# Substitutions in a nanobody against a STAS domain protein

The target is a STAS domain-containing protein from an unclassified Embleya.

Target sequence: MYSCPSFTVTTVLAASSAVITVSGEIDVDAVPELEFALDRCLDQRSGVIRLDLGAVRFCDCAGLSALLRARLRAYGLGSTLLLHDVPPAVARLLTLTETDELFERRVAAA

Starting nanobody (numbered sequentially, not by an antibody scheme): DVQLQASGGGSVQAGGSLRLSCVASQNIFIFDFMGWYRQVPGSQRERVALIGRRRIWYAGSVEGRFTISRDNAKNSIYLQMNNLKPEDSAVYYCRANGSGDYWGQGTQVTVSS

A model of the two together, with the target as the first chain:
């Protein structure tokens, strides 16, 4: 039996959009995997990239920095990064660091 | 389902070299990244080297000594491990990640002092 990583990511691509679904902890160890997923979305020229944070349990300053870099990188290539299903811990971090206005967020329809 | 076959492990003296190979049952271009992880019994599996569509990542402990590469025509990735140290001894696992998350069976690397 092998143990799984504390962070997982999956990516679903559509014609002009993408959904990156992450779970677990977004910290320094998660950064390379998140950046690889973003690379694929930007290579496909996804106009809107939805980052689904519903299963994220933890995000620290390194994780936040990765999200901010992802937003900047998407913007520079003509894409919009949207945060979806943001859990309270991440939402609080965005508020405490005054970065919540940098992201467009959507409440998922039921 | 994607199947990954890792090979190339073995025993070597400290300072030696080994090359690991991982062959995927599907076109590897569909993945966001592939890579090598390693695990010592009783510890969590750790990231060693990852290769994505446009970038490569190495753990600090292996940077400069290990090189990851990809051959799309053979649906394979490789890990060239030079200047091996006893602390590199572990089971090495190949991983492919994208819309799904897939792991190979692992190959043992043993480095003697």
């Amino acid at each position: 039996m092998y143990s799984c990583p504390s962070f997982t990511v999956t990516t679903v691509l559509a014609a002009s959009s993408a959904v990156i679904t992450v779970s677990g902890e977004i910290d320094v160890d998660a950064v390379p995997e998140l950046e690889f997923a973003l690379d694929r979305c930007l290579d496909q020229r996804s106009g809107v990239i939805r980052l689904d944070l519903g299963a994220v349990r933890f995000c620290d300053c390194a994780g936040l920095s990765a999200l901010l870099r992802a937003r900047l990188r998407a913007y520079g290539l003509g894409s919009t990064l949207l945060l979806h299903d943001v859990p309270p811990a991440v939402a609080r971090l965005l508020t405490l660091t005054e970065t919540d206005e940098l992201f467009e967020r959507r409440v998922a329809a039921a | 389902d994607v199947q990954l076959q890792a090979s190339g492990g073995g025993s070597v003296q400290a300072g030696g070299s080994l090359r690991l190979s991982c062959v995927a049952s599907q076109n590897i271009f569909i993945f966001d990244f592939m890579g090598w992880y390693r695990q010592v019994p009783g510890s969590q599996r750790e990231r060693v080297a990852l290769i994505g569509r446009r970038r490569i990542w190495y753990a600090g402990s292996v940077e400069g000594r290990f090189t990851i590469s990809r051959d799309n025509a053979k649906n394979s990735i490789y890990l060239q491990m030079n200047n091996l140290k006893p602390e590199d001894s572990a089971v090495y696992y190949c991983r492919a990640n994208g819309s799904g998350d897939y792991w190979g069976q692992g190959t043992q690397v043993t480095v003697s002092s």

Every structure and outcome here is a computed prediction, with no binding measurements behind it.

## 1. G98F

Taken on its own, G98F is predicted to disfavor binding. Gly98, in the nanobody's CDR3, forms a backbone-to-backbone hydrogen bond with Thr11 on a target strand. With phenylalanine there, the model finds no reliable way to dock the nanobody. The ring may be too bulky, or the loop may need glycine's flexibility.

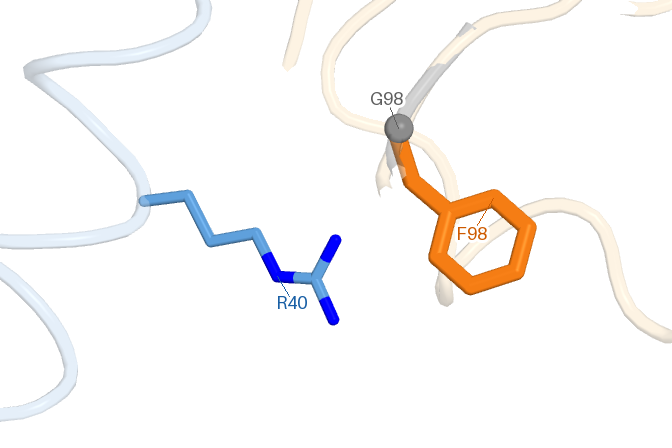
G98F near target Arg40, with the old side chain in gray, the new one in orange and target residues in blue. The close-ups each come from a single predicted structure, whose polar contacts are dashed; only those that persist from model to model count as bonds in the text.

## 2. G98K

The complex bearing G98K is predicted to be looser than the baseline, which is still the starting design. Again the placement is too uncertain to tell what becomes of the bond to target Thr11. Lysine is flexible and charged, so the trouble seems to go beyond aromatic rings.

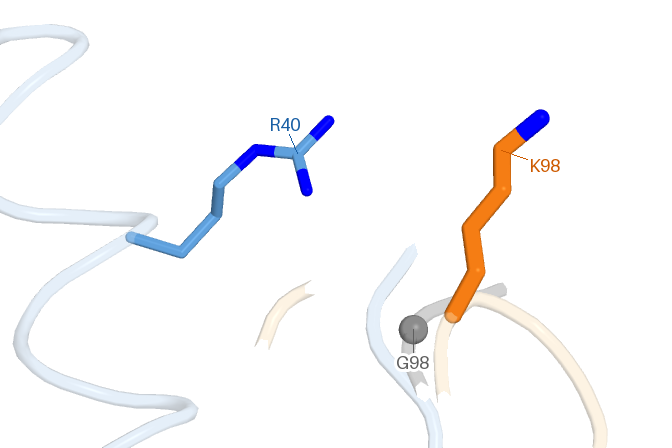
G98K, shown with target Arg40.

## 3. R53A

Relative to the baseline, R53A is expected to bind better. Arg53 in CDR2 forms a salt bridge with target Asp43, but it also lies against target Arg40, putting positive charges side by side. Alanine only grazes Asp43, and the nanobody's Leu50 loses contact with target Pro32. My reading is that relieving the repulsion is worth more than the salt bridge. R53A joins the baseline.

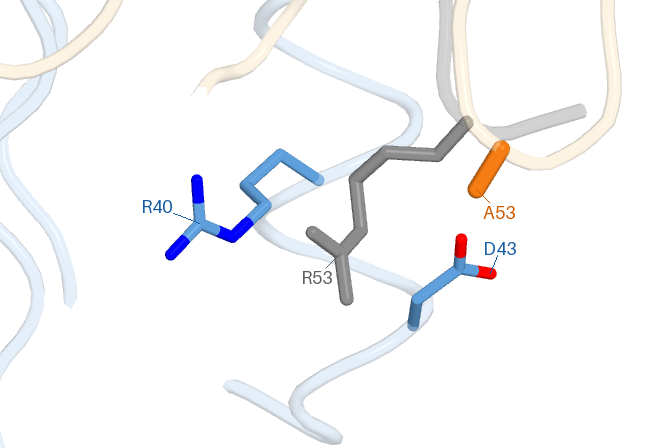
R53A with target Arg40 and Asp43.

## 4. F33I

By itself, F33I strongly disfavors binding in the model. Phe33 in CDR1 rests against Glu33 and Phe36 on a target helix, whereas the isoleucine mutant cannot be placed with confidence. Both side chains are hydrophobic, which suggests that the ring's flat shape and reach are what matter.

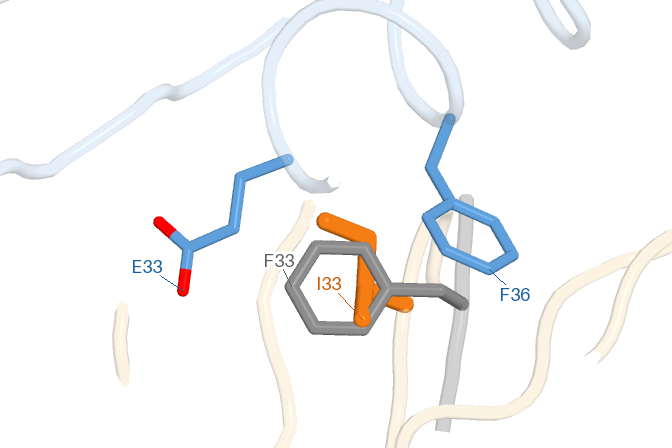
F33I with target Glu33 and Phe36.

## 5. G98S

With G98S, the modelled complex is likely looser than the baseline. Serine keeps the backbone hydrogen bond to target Thr11, so the contacts don't explain the drop. Since even a small side chain costs something, this CDR3 position may need a backbone geometry that comes most easily to glycine.

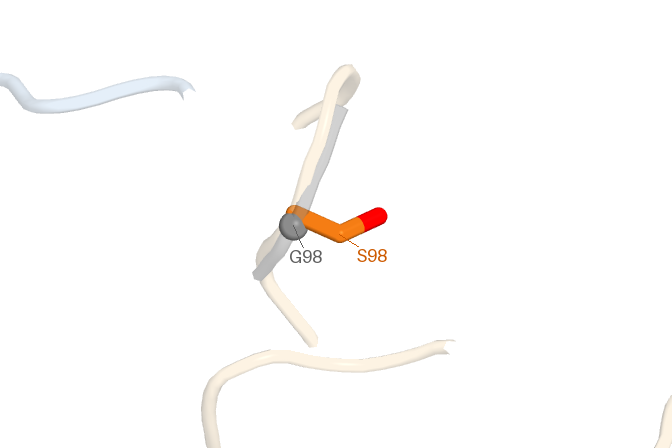
G98S, with no target residue near enough to draw.

## 6. D32E

Compared with the baseline, D32E is predicted to bind far worse. Asp32 in CDR1 hydrogen-bonds to target Thr11, sits against Ala37 and Arg40, and forms a salt bridge with that arginine. Glutamate keeps all of this and adds packing against Thr11, so no lost contact accounts for the result. Possibly the extra methylene is hard to fit between the target's strand and helix.

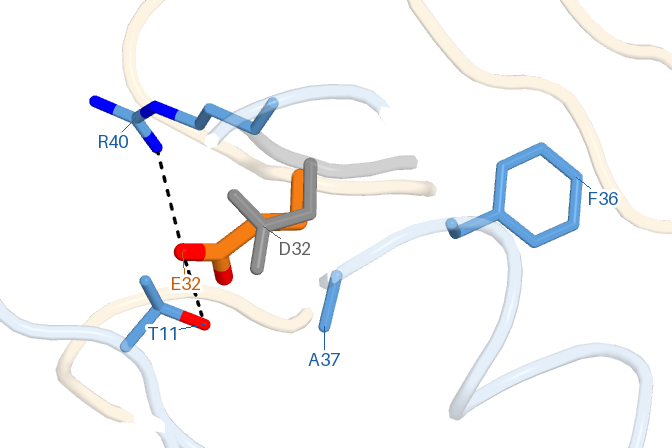
D32E with target Thr11, Phe36, Ala37 and Arg40.

## 7. G98Y

On its own, G98Y is expected to disfavor binding heavily. The CDR3 backbone still bonds to target Thr11, and the tyrosine gains no contact of its own. Aromatic, charged and small polar replacements have all fared worse, which points to a need for glycine itself.

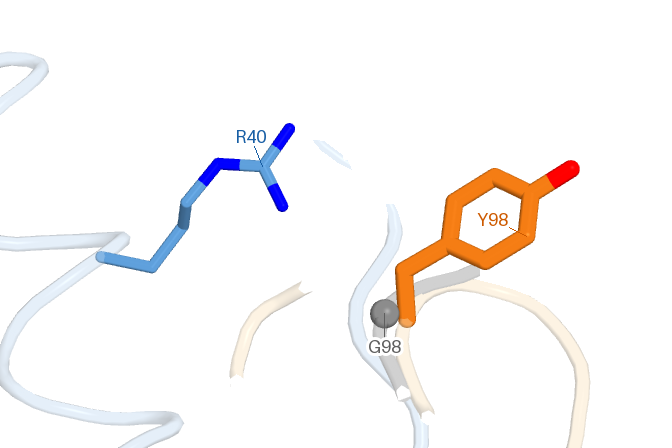
G98Y, shown with target Arg40.

## 8. R54K

The predicted complex with R54K is about as tight as the baseline. Arg54 in CDR2 forms a salt bridge with target Asp43. Lysine preserves it and also nestles against that aspartate, so the guanidinium group seems dispensable. With nothing gained, Arg54 stays.

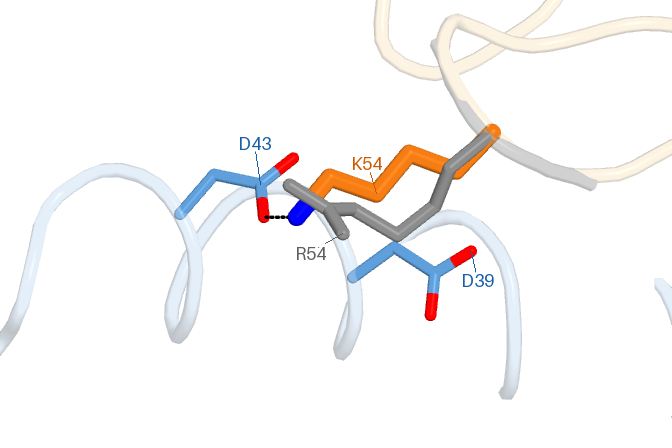
R54K with target Asp39 and Asp43.

## 9. W57Y

Relative to the baseline, W57Y probably binds better, according to the model. Trp57 in CDR2 covers target Pro32 and Phe36, and tyrosine covers the same residues. Aromatic rings pair well with both proline and phenylalanine. The smaller ring may settle more comfortably, though the contacts alone don't show why it wins. The baseline now carries R53A and W57Y.

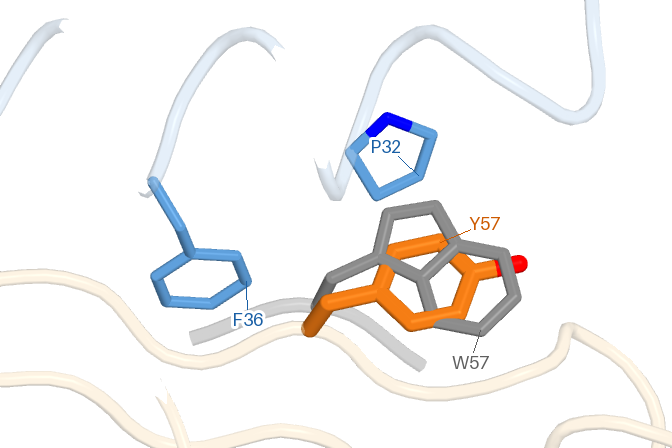
W57Y with target Pro32 and Phe36.

## 10. L50F

Taken alone, L50F is predicted to disfavor binding sharply. Leu50 in CDR2 leans on target Phe36. Phenylalanine touches both Phe36 and Glu33, and framework Trp103 picks up target Pro5, yet the added contact doesn't help. The nanobody's Phe33 and Tyr57 already press on Phe36, so another ring may crowd the patch and shift the binder.

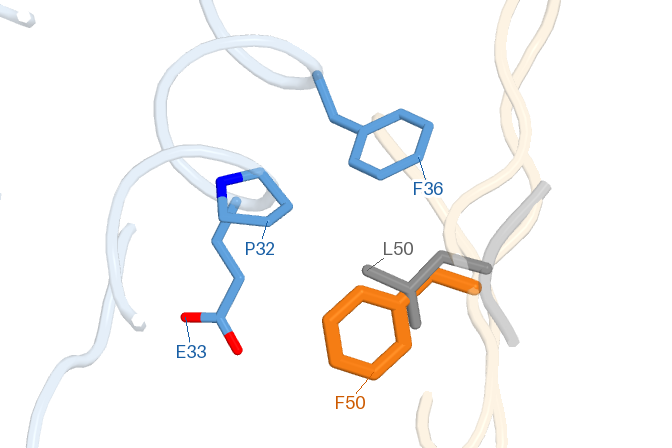
L50F with target Pro32, Glu33 and Phe36.

## 11. R54D

The complex bearing R54D is computed to be about as tight as the baseline. Arg54 lies against target Asp39 and pairs with Asp43. Aspartate gives up both interactions and puts a negative charge near Asp43, while framework Trp103 gains contact with target Tyr2. Since lysine and a charge reversal both make little difference, this salt bridge probably contributes little, perhaps because water screens it. Arg54 is retained.

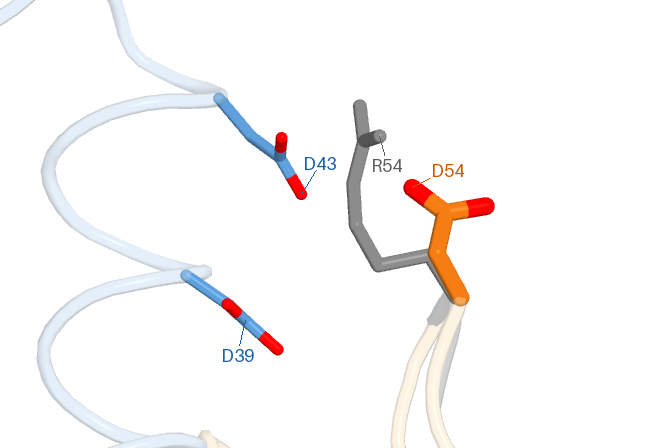
R54D with target Asp39 and Asp43.

## 12. N97K

Against the baseline, N97K is expected to bind better. Asn97 in CDR3 hydrogen-bonds to the backbone of target Val9. Lysine keeps that bond and adds one to Thr10, plausibly thanks to its longer reach. Elsewhere, the nanobody's Asp32 stops packing against target Arg40, and framework Arg47 loses its salt bridge to target Glu33. A better grip on the strand seems to outweigh those losses, and N97K is carried forward.

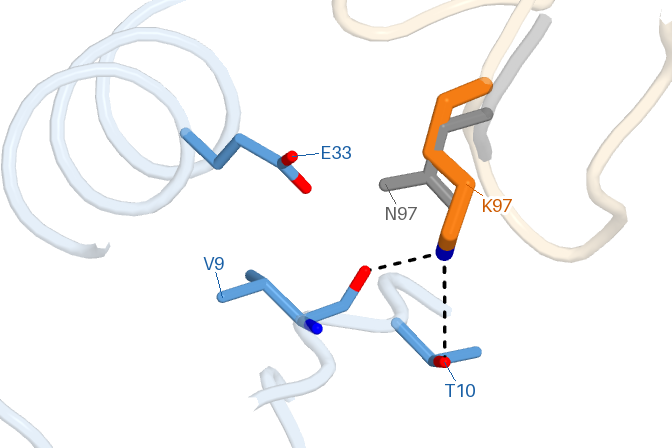
N97K with target Val9, Thr10 and Glu33.

## 13. K97Q

Taken on its own, K97Q greatly weakens predicted binding compared with the new baseline. Glutamine still bonds to the backbone of target Val9 and rests against that residue, but the bond to Thr10 is gone. The nanobody's Asp32 also loses contact with target Phe36. Framework Tyr37 and Arg47 regain their hydrogen bond and salt bridge to target Glu33, without rescuing the mutant. Both neutral amides miss Thr10 and trail lysine, so its reach, its charge or both probably matter.

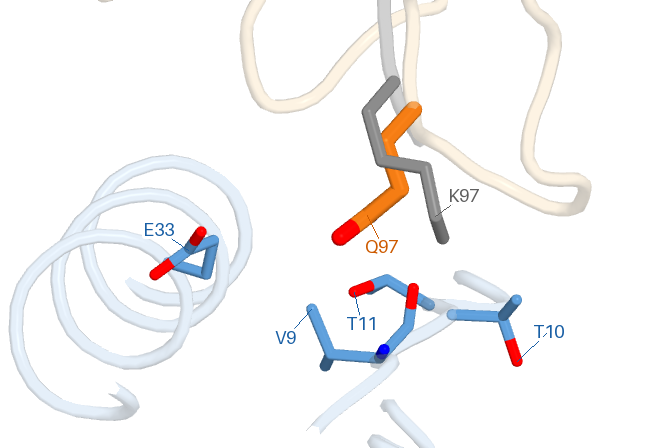
K97Q with target Val9, Thr10, Thr11 and Glu33.

## 14. F29L

With F29L, the modelled complex is likely no different from the baseline. Phe29 in CDR1 only brushes target Arg40, and leucine does likewise. This side chain seems to sit at the margin of the interface, where one hydrophobic residue can stand in for another. Phe29 stays.

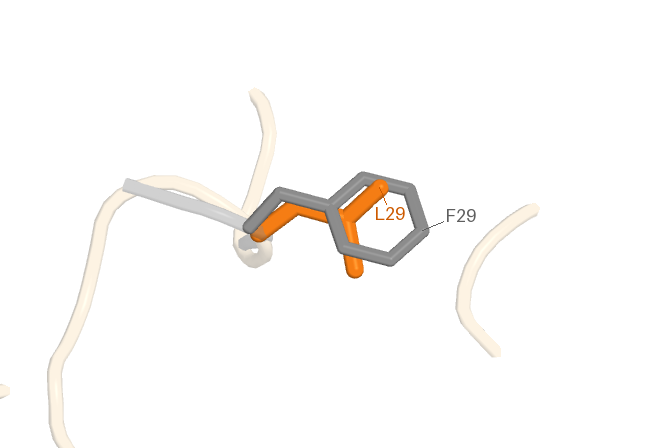
F29L, where no target residue lies close enough to be shown.

## 15. F31I

Relative to the baseline, F31I is predicted to bind worse. Phenylalanine and isoleucine both make only glancing contact with target Arg40, so the interface offers no explanation. Phe31 might instead help shape CDR1, positioning its neighbors Asp32 and Phe33.

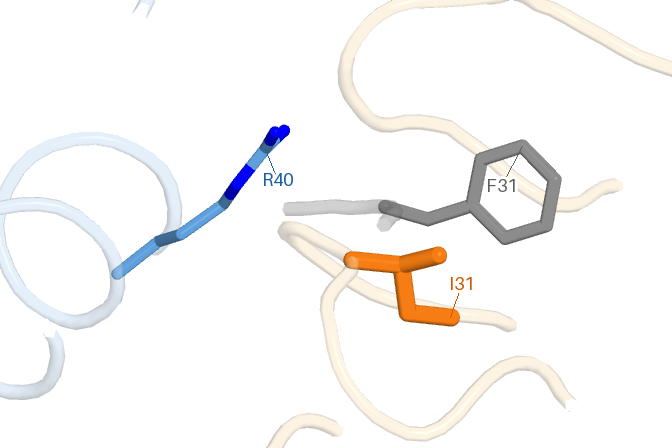
F31I, shown with target Arg40.

## 16. D32L

By itself, D32L is expected to disfavor binding. Leucine fits against target Ala37 and Arg40, but it gives up the aspartate's hydrogen bond to Thr11, salt bridge to Arg40 and contact with Phe36. The backbones of nanobody Phe29 and Phe31 gain hydrogen bonds to Arg40, while Tyr57 comes away from target Phe36. Leucine has roughly the right length without the charge, and glutamate the charge with extra length, so the site appears to want a short acid.

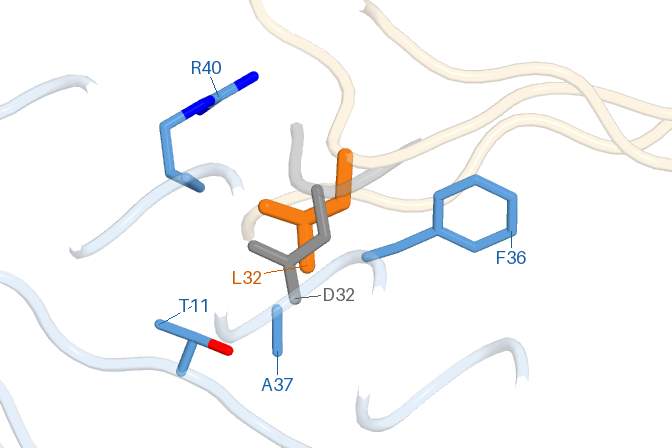
D32L with target Thr11, Phe36, Ala37 and Arg40.

## What the predictions favor against this target

The best design combines R53A, W57Y and N97K. It has a confidently modelled interface and is predicted to bind far better than the starting nanobody.

Final sequence: DVQLQASGGGSVQAGGSLRLSCVASQNIFIFDFMGWYRQVPGSQRERVALIGARRIYYAGSVEGRFTISRDNAKNSIYLQMNNLKPEDSAVYYCRAKGSGDYWGQGTQVTVSS

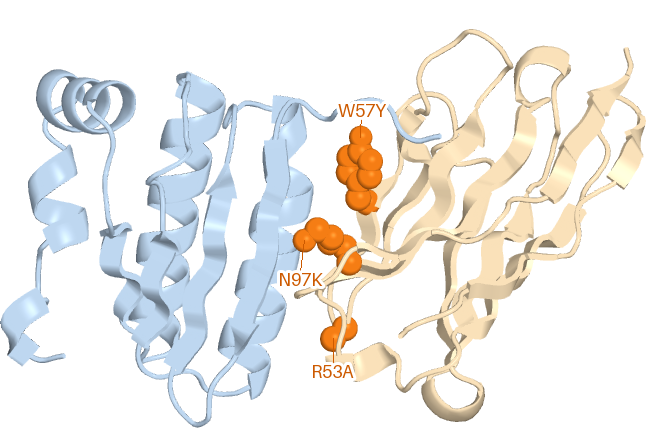
The final complex, with the target in pale blue, the nanobody in pale orange and the side chains that differ from the start as orange spheres.

Along the target's Val9 to Thr11 strand, the predictions favor hydrogen bonding from CDR3. Lys97 reaches Val9 and Thr10, while the backbones of Gly98 and Ser99 pair with Thr11. In CDR1, the short, acidic Asp32 links target Thr11 to Arg40.

On the helix, target Pro32 and Phe36 call for closely fitted hydrophobic side chains: a ring at nanobody position 33, leucine at 50, and tyrosine in preference to tryptophan at 57. The nanobody's Arg55 pairs with target Glu35 and Asp39, and its Arg95 with target Glu33, though neither arginine was varied. Position 53, beside target Arg40, does better small and uncharged, while positions 29 and 54 tolerate the substitutions tried.

The models argue against replacing the nanobody's Gly98, lengthening or neutralizing Asp32, putting a ring at 50, using an amide at 97, or swapping Phe31 or Phe33 for isoleucine. Fit and the local balance of charge appear to matter more here than simply adding contacts.